Designing a minibinder against a RelE/ParE family toxin

Let us begin with an isoleucine on an exposed strand of the target, which offers a binder both a backbone to pair with and a greasy side chain to cover. It belongs to a RelE/ParE family toxin from a type II toxin-antitoxin system of Gammaproteobacteria.

Here is the target: MTTVRIEITQHAQLQIKDAIHWRSRRETQSEARDSIKSLIIAWQSQLETLPESGKACQYFDAPEFREIVKGNYRFIYEIRNTGKQFNIYLLIFCHVRMDYQDLIKQFGHV

And here is our 63-residue starting binder: MEAAIREAKEFLALDGDDATILSITPERIEIGGEPVVMYTFDVRFNGSTTVLRFFIFVPEDEN

Modelled complex:
């Protein structure tokens, strides 16, 4: 069975913290954290079962950059196959209503 | 290390019992000439075989 490893990049980690903080203005801190955690678990669970299931992200020119939506949040990540293992790097985490084209400019996309 | 664990719990709500911290690996580095300890966390949520890795950076304390 091919294993999956996930790394949350520093940029994505800051975005997760920002999402928790913004939700905490409308719900409790605990509710915000639990809600975001459940989406991360759902994203991880999908990739654990079907590592190549995400669609190609339209703003990257390379097919290893993928996109999955869980709840109201968009996960943009890179997938690398080392032969025995899929290494997955979460690059962007943002609300689906956010215009993430500006976030992608950090990675050289127009 | 205690500060890093506190931040990790606030980040992923790891203060519940649904996740296991598999390892915390400290590494002393410099960011902009300032000494910082980078803690690499490997965690696994219950029922999962996937290792999830993230990093917590803590300025080095004076002792």
């Amino acid at each position: 069975m091919t294993t999956v490893r996930i790394e949350i990049t520093q940029h994505a980690q800051l975005q997760i913290k920002d999402a928790i903080h913004w939700r905490s203005r409308r719900e409790t801190q605990s509710e915000a954290r639990d809600s975001i955690k459940s989406l991360i678990i759902a994203w991880q669970s999908q990739l654990e079962t079907l590592p190549e299931s995400g669609k190609a992200c339209q703003y990257f020119d390379a097919p290893e950059f993928r996109e999955i939506v869980k709840g109201n949040y968009r996960f943009i990540y890179e997938i690398r196959n080392t032969g025995k293992q899929f290494n997955i790097y979460l690059l962007i985490f943002c609300h689906v209503r956010m215009d993430y084209q500006d976030l992608i400019k950090q990675f050289g996309h127009v | 290390m205690e500060a890093a664990i506190r931040e990790a719990k606030e980040f992923l709500a790891l203060d519940g019992d649904d996740a296991t911290i598999l390892s915390i690996t400290p590494e002393r580095i410099e960011i902009g000439g300032e000494p910082v300890v980078m803690y690499t966390f490997d965690v696994r949520f219950n029922g999962s075989t996937t290792v999830l890795r993230f990093f917590i950076f803590v300025p080095e304390d004076e002792n």

Every structure and outcome we discuss is computed, and none is confirmed by experiment.

That isoleucine is Ile6. The binder's third strand pairs with the target strand running from Arg5 to Ile8, while its first helix and the following loop face target helices bearing Lys17, Arg33 and Lys37. Each mutant is built on the best design so far and compared with it, and only improvements carry forward.

1. The model says M38R leaves the interface about as it was. On the binder's second strand, neither methionine nor arginine makes a lasting contact with the target, so the new charge has no evident partner there.

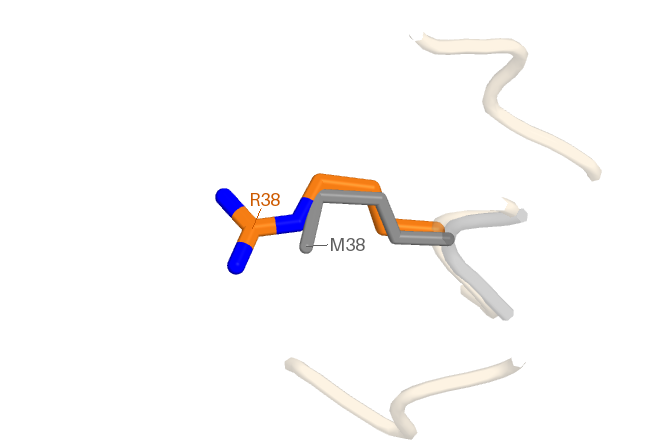
M38R, with the old side chain gray and the new one orange; target residues, blue in these close-ups, are too distant to appear. Here and below, any dashes link polar atoms that lie close in one sampled model; a bond that most other predictions lack is treated as absent in the text.

2. The G32D mutant's predicted grip is hardly tighter or looser than before. This binder loop position stays clear of the target with either residue, which probably explains the indifference.

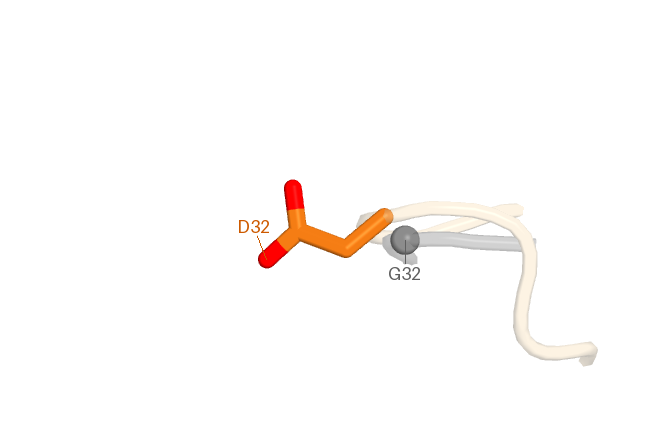
G32D, with no target residue near enough to show.

3. For E10W, predicted binding moves in neither direction. Glu10, on the binder's first helix, only grazes target Ile20 and Arg33. Tryptophan spreads over both, reaches Lys17, His21 and Gln29, and adds hydrogen bonds. Notice that all this extra contact brings no clear benefit.

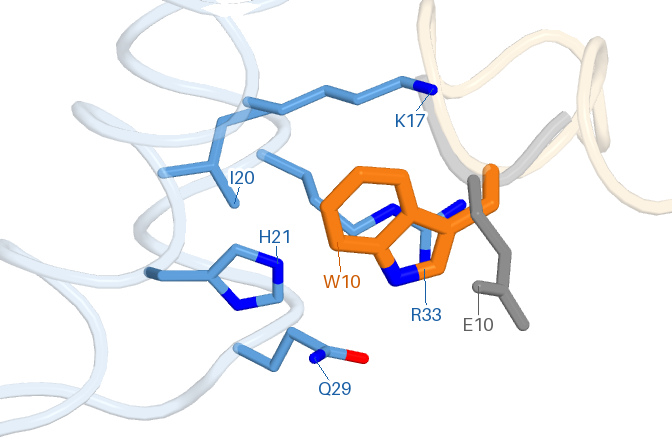
E10W among target Lys17, Ile20, His21, Gln29 and Arg33.

4. The model says L12Y weakens the interface. On the same helix, leucine brushes target Lys37 and Ile40, and tyrosine just as lightly brushes Ile8, Gln13 and Lys37. Binder Phe11 loses its contact with target Ile8, so the larger ring may disturb its neighbour.

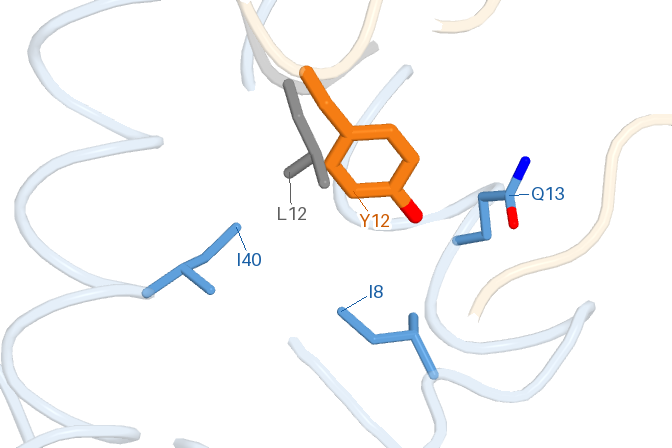
L12Y beside target Ile8, Gln13 and Ile40.

5. The F55R mutant's predicted grip is tighter than before. On the binder's third strand, phenylalanine lies against target Glu7. Arginine forms a salt bridge with it and keeps the backbone hydrogen bond to target Gln13. A positive partner presumably suits that carboxylate better than a ring does, and we carry F55R forward.

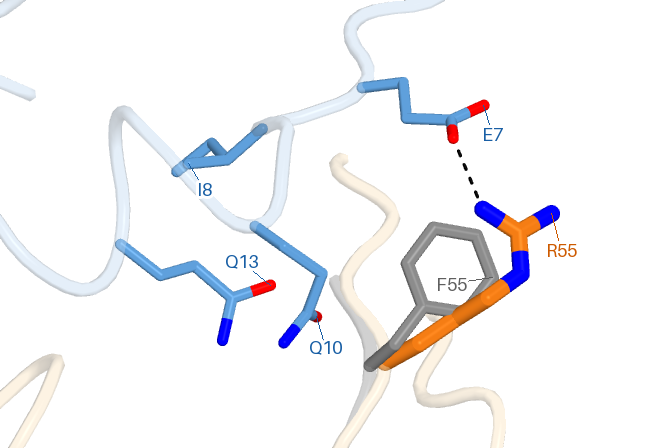
F55R with target Glu7, Ile8, Gln10 and Gln13.

6. With F11D and L52I together, predicted binding goes up. Binder Phe11 rests on target Ile8, Gln13, Ile16 and Lys17, whereas aspartate concentrates on Lys17 and forms a salt bridge. On the binder's third strand, Ile52 keeps leucine's contacts with target Ile6 and Ile8 and adds Gln44. Meanwhile, binder Asp15 loses its salt bridge to target Arg33. We cannot divide the credit, and both substitutions stay.

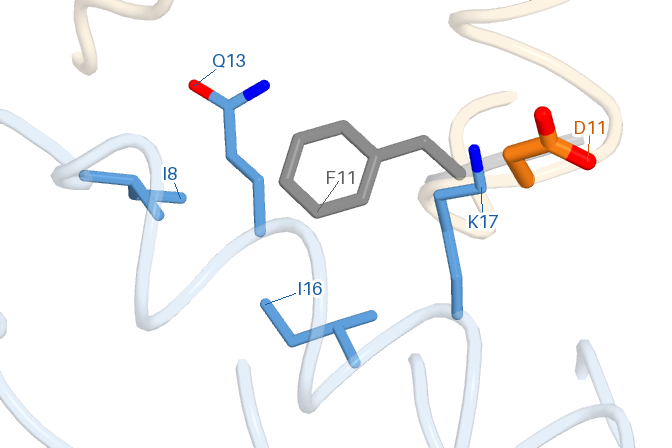
F11D with target Ile8, Gln13, Ile16 and Lys17.

7. According to the model, V51E makes little difference. This binder loop residue keeps its backbone pairing with target Ile6 and gains a salt bridge to Arg5. Perhaps the attraction only repays the cost of taking water away from the charges.

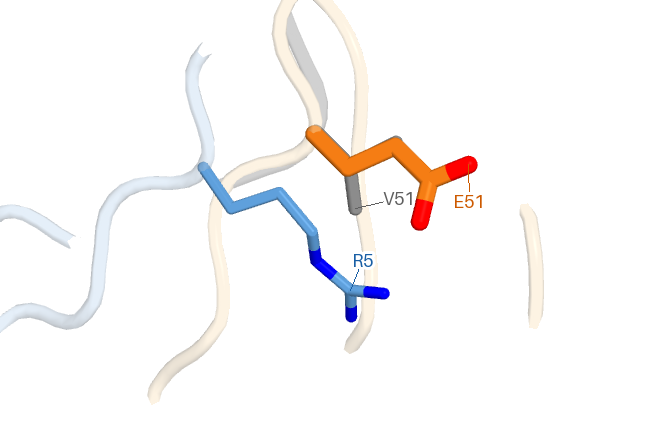
V51E beside target Arg5.

8. The D15G mutant is predicted to hold the target more tightly. In the loop after the binder's first helix, Asp15 by now only skims target Lys37. Glycine makes a backbone hydrogen bond to that lysine, and binder Glu10 settles against target Arg33 as Ala13 leaves it. Removing a negative charge near target Asp34 may also help. We keep D15G.

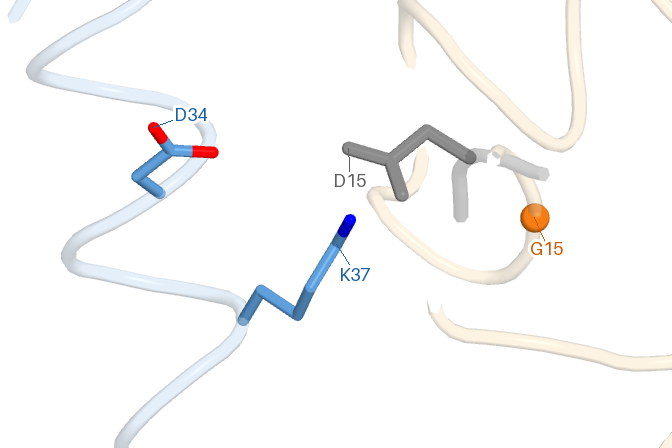
D15G near target Asp34 and Lys37.

9. With E10A and R53L, predicted binding falls. Binder Ala10 gives up the backbone hydrogen bond to target Arg33. On the binder's third strand, Leu53 preserves the pairing with target Ile6 and Ile8 and leans on Arg5 and Glu7. Removing a positive charge beside Arg5 looks helpful, yet the pair fares worse, and we cannot single out either substitution.

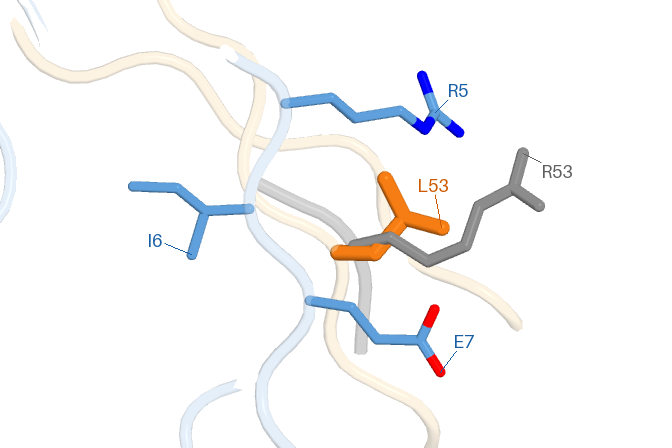
R53L alongside target Arg5, Ile6 and Glu7.

10. The model says E10Q with F45M weakens the interface. Binder Gln10 hydrogen-bonds to target Arg33 but no longer nestles against it, and binder Gly15 loses its bond to target Lys37. On the binder's second strand, methionine meets target Lys37 and Ile41 just as phenylalanine does. A flexible chain may fit less well than a ring, though the two effects remain entangled.

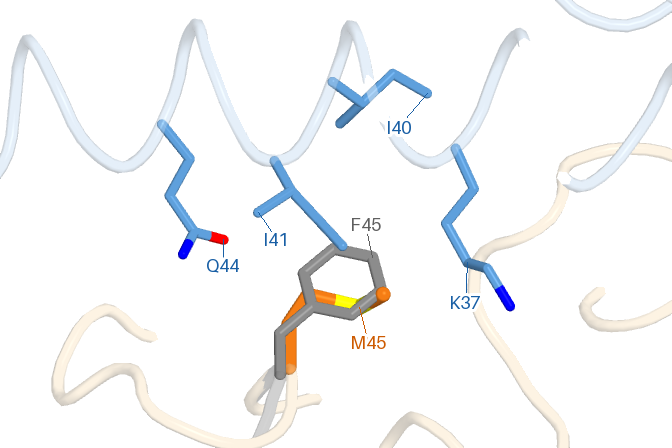
F45M with target Lys37, Ile40, Ile41 and Gln44.

11. The G15I mutant's computed grip is much the same. Isoleucine loses glycine's hydrogen bond to target Lys37, and binder Glu10 lets go of target Arg33. This suggests that the earlier gain at position 15 owes more to removing aspartate than to those contacts.

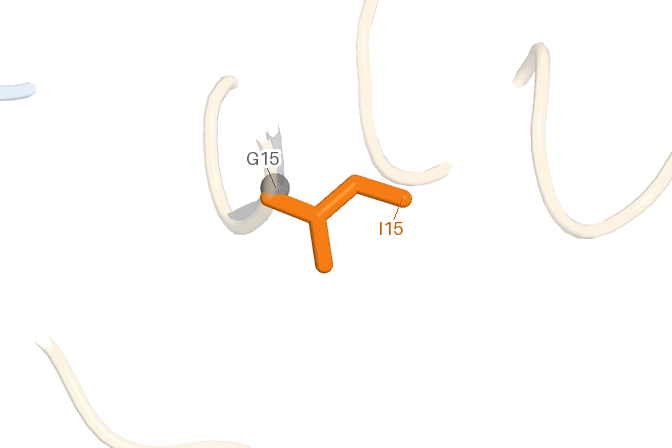
G15I, with no target residue close enough to draw.

12. For D11F with N63Q, the predicted direction is downward. The restored binder phenylalanine regains target Ile8, Gln13 and Ile16 but sacrifices its position's salt bridge to Lys17, although binder Glu7 picks one up. Binder Leu14 also leaves target Ile8 and Ile40. The binder's last residue has no stable contact in either form, so position 11 is the likelier cause, without being isolated.

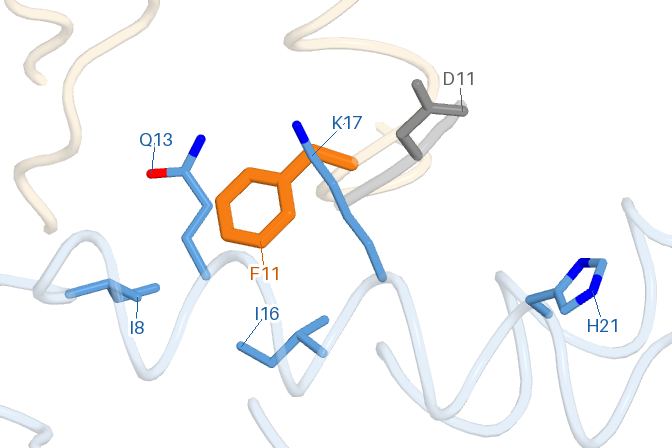
D11F among target Ile8, Gln13, Ile16, Lys17 and His21.

13. The model finds the interface about as strong with L12I. This binder helix position still meets target Gln13 and now adds Ile16, while binder Leu14 slips off target Ile8. A side chain of leucine's size seems easier to accommodate here than tyrosine.

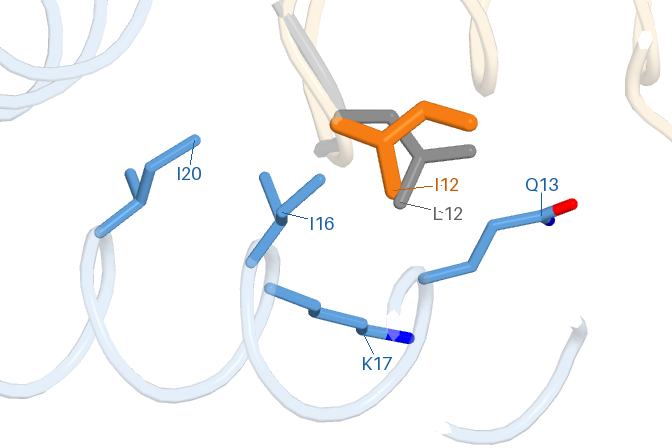
L12I with target Gln13, Ile16, Lys17 and Ile20.

14. The F45V mutant's predicted grip is looser. Binder Phe45 spans target Lys37 and Ile41, while valine touches Ile41 and Gln44 instead. Binder Leu14 again loses target Ile8 and Ile40. With a single substitution, we have better grounds to infer that this helical surface favors a broad ring.

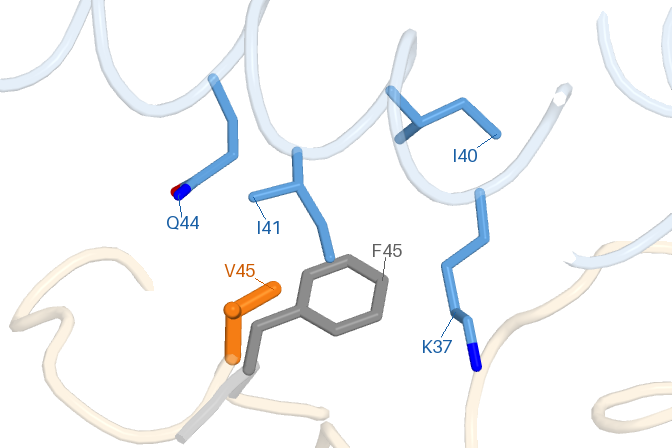
F45V facing target Lys37, Ile40, Ile41 and Gln44.

15. With E10Y, predicted binding stays roughly level. Like glutamate, the binder's tyrosine rests against target Arg33 and makes a backbone hydrogen bond to it, so a negative charge appears dispensable here.

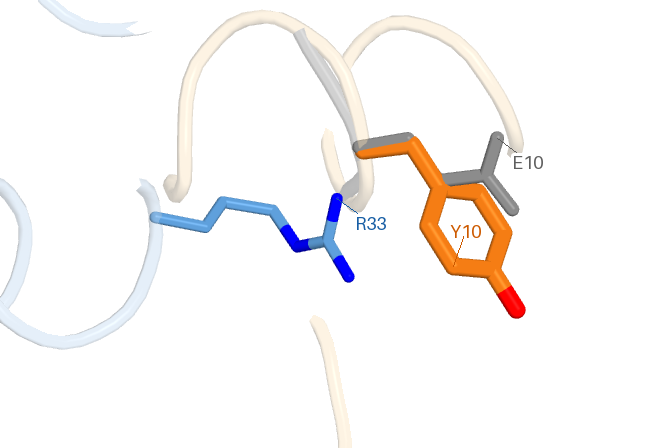
E10Y beside target Arg33.

16. The model says A13W weakens the interface. In the binder loop, alanine touches only target Lys37, whereas tryptophan also reaches Ile8, Ile16 and Ile40. But binder Leu14 loses its hold on Ile8 and Ile40, so the bulky ring probably displaces a residue that fits better.

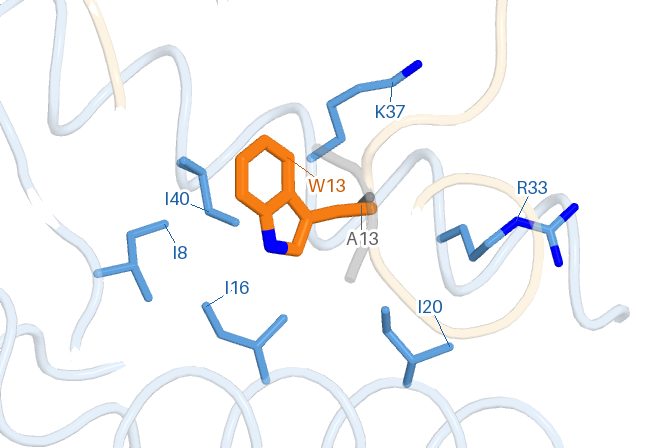
A13W among target Ile8, Ile16, Ile20, Arg33, Lys37 and Ile40.

17. The E10V mutant's expected grip is about the same as before. Valine loses the backbone hydrogen bond to target Arg33 and only grazes Ile20, Gln29 and Arg33. Evidently the contacts at binder position 10 can grow or shrink with little consequence.

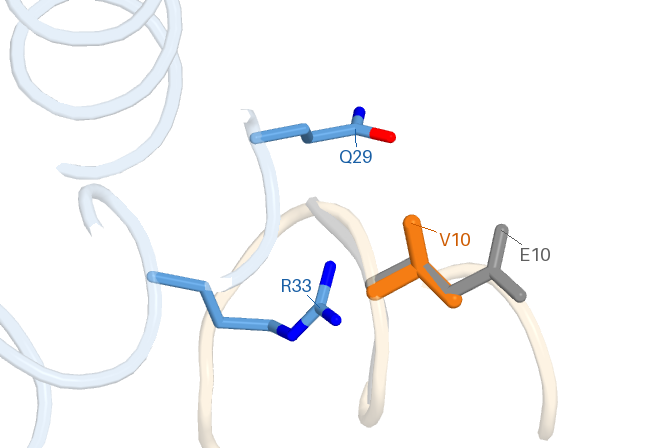
E10V near target Gln29 and Arg33.

18. With A13V and R53Y, predicted binding drops steeply. Binder Val13 adds target Ile40 to its Lys37 contact, and binder Tyr53 lies over target Arg5 and Glu7 with the strand pairing preserved. Elsewhere, binder Asp11 loses its salt bridge to target Lys17, and binder Leu14 loses target Ile8. The helix and loop may be shifting, but either substitution or both could be responsible.

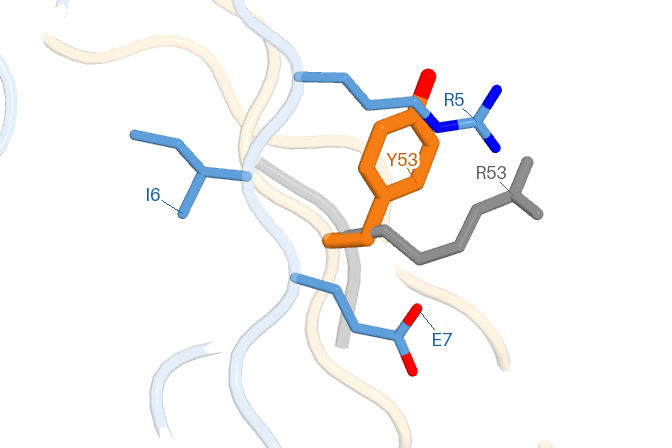
R53Y alongside target Arg5, Ile6 and Glu7.

The best design overall is therefore mutant 8, carrying F11D, D15G, L52I and F55R. It is predicted to bind far better than the starting design, and its interface is modelled with confidence.

Here is its sequence: MEAAIREAKEDLALGGDDATILSITPERIEIGGEPVVMYTFDVRFNGSTTVIRFRIFVPEDEN

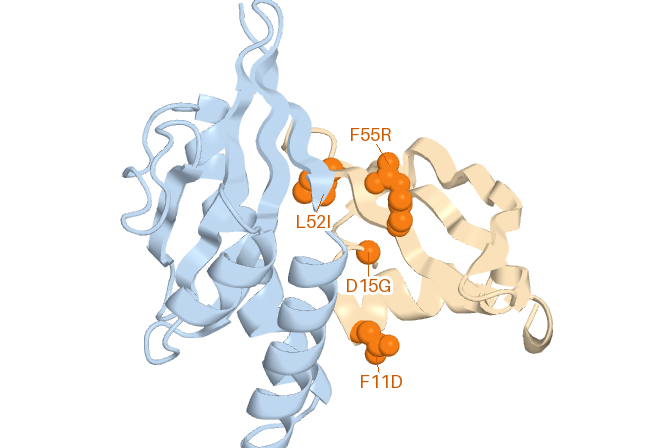
The final complex, with the target pale blue, the binder pale orange and the side chains that differ from the start as orange spheres.

So what does this target want? The predictions favor a binder whose backbone at positions 51 and 53 pairs with target Ile6 and Ile8, with aliphatic side chains at 52, over those isoleucines, and at 14, against Ile8 and Ile40. They favor arginine at 55 for target Glu7, phenylalanine at 45 across target Lys37 and Ile41 and, judging only from paired substitutions, aspartate at 11 for target Lys17. Binder Asp18 and Asp42 form salt bridges to target Lys37 and Arg5, though no mutant tests them.

The predictions also favor keeping binder position 13 small and position 12 near leucine's size, and avoiding aspartate at 15. Replacing binder Arg53 calls for caution, since both double mutants that do so fare worse, while position 10 accepts quite varied side chains. Above all, they favor well-placed charge pairs around a snug hydrophobic centre, and discourage bulk that gains contacts at a neighbour's expense.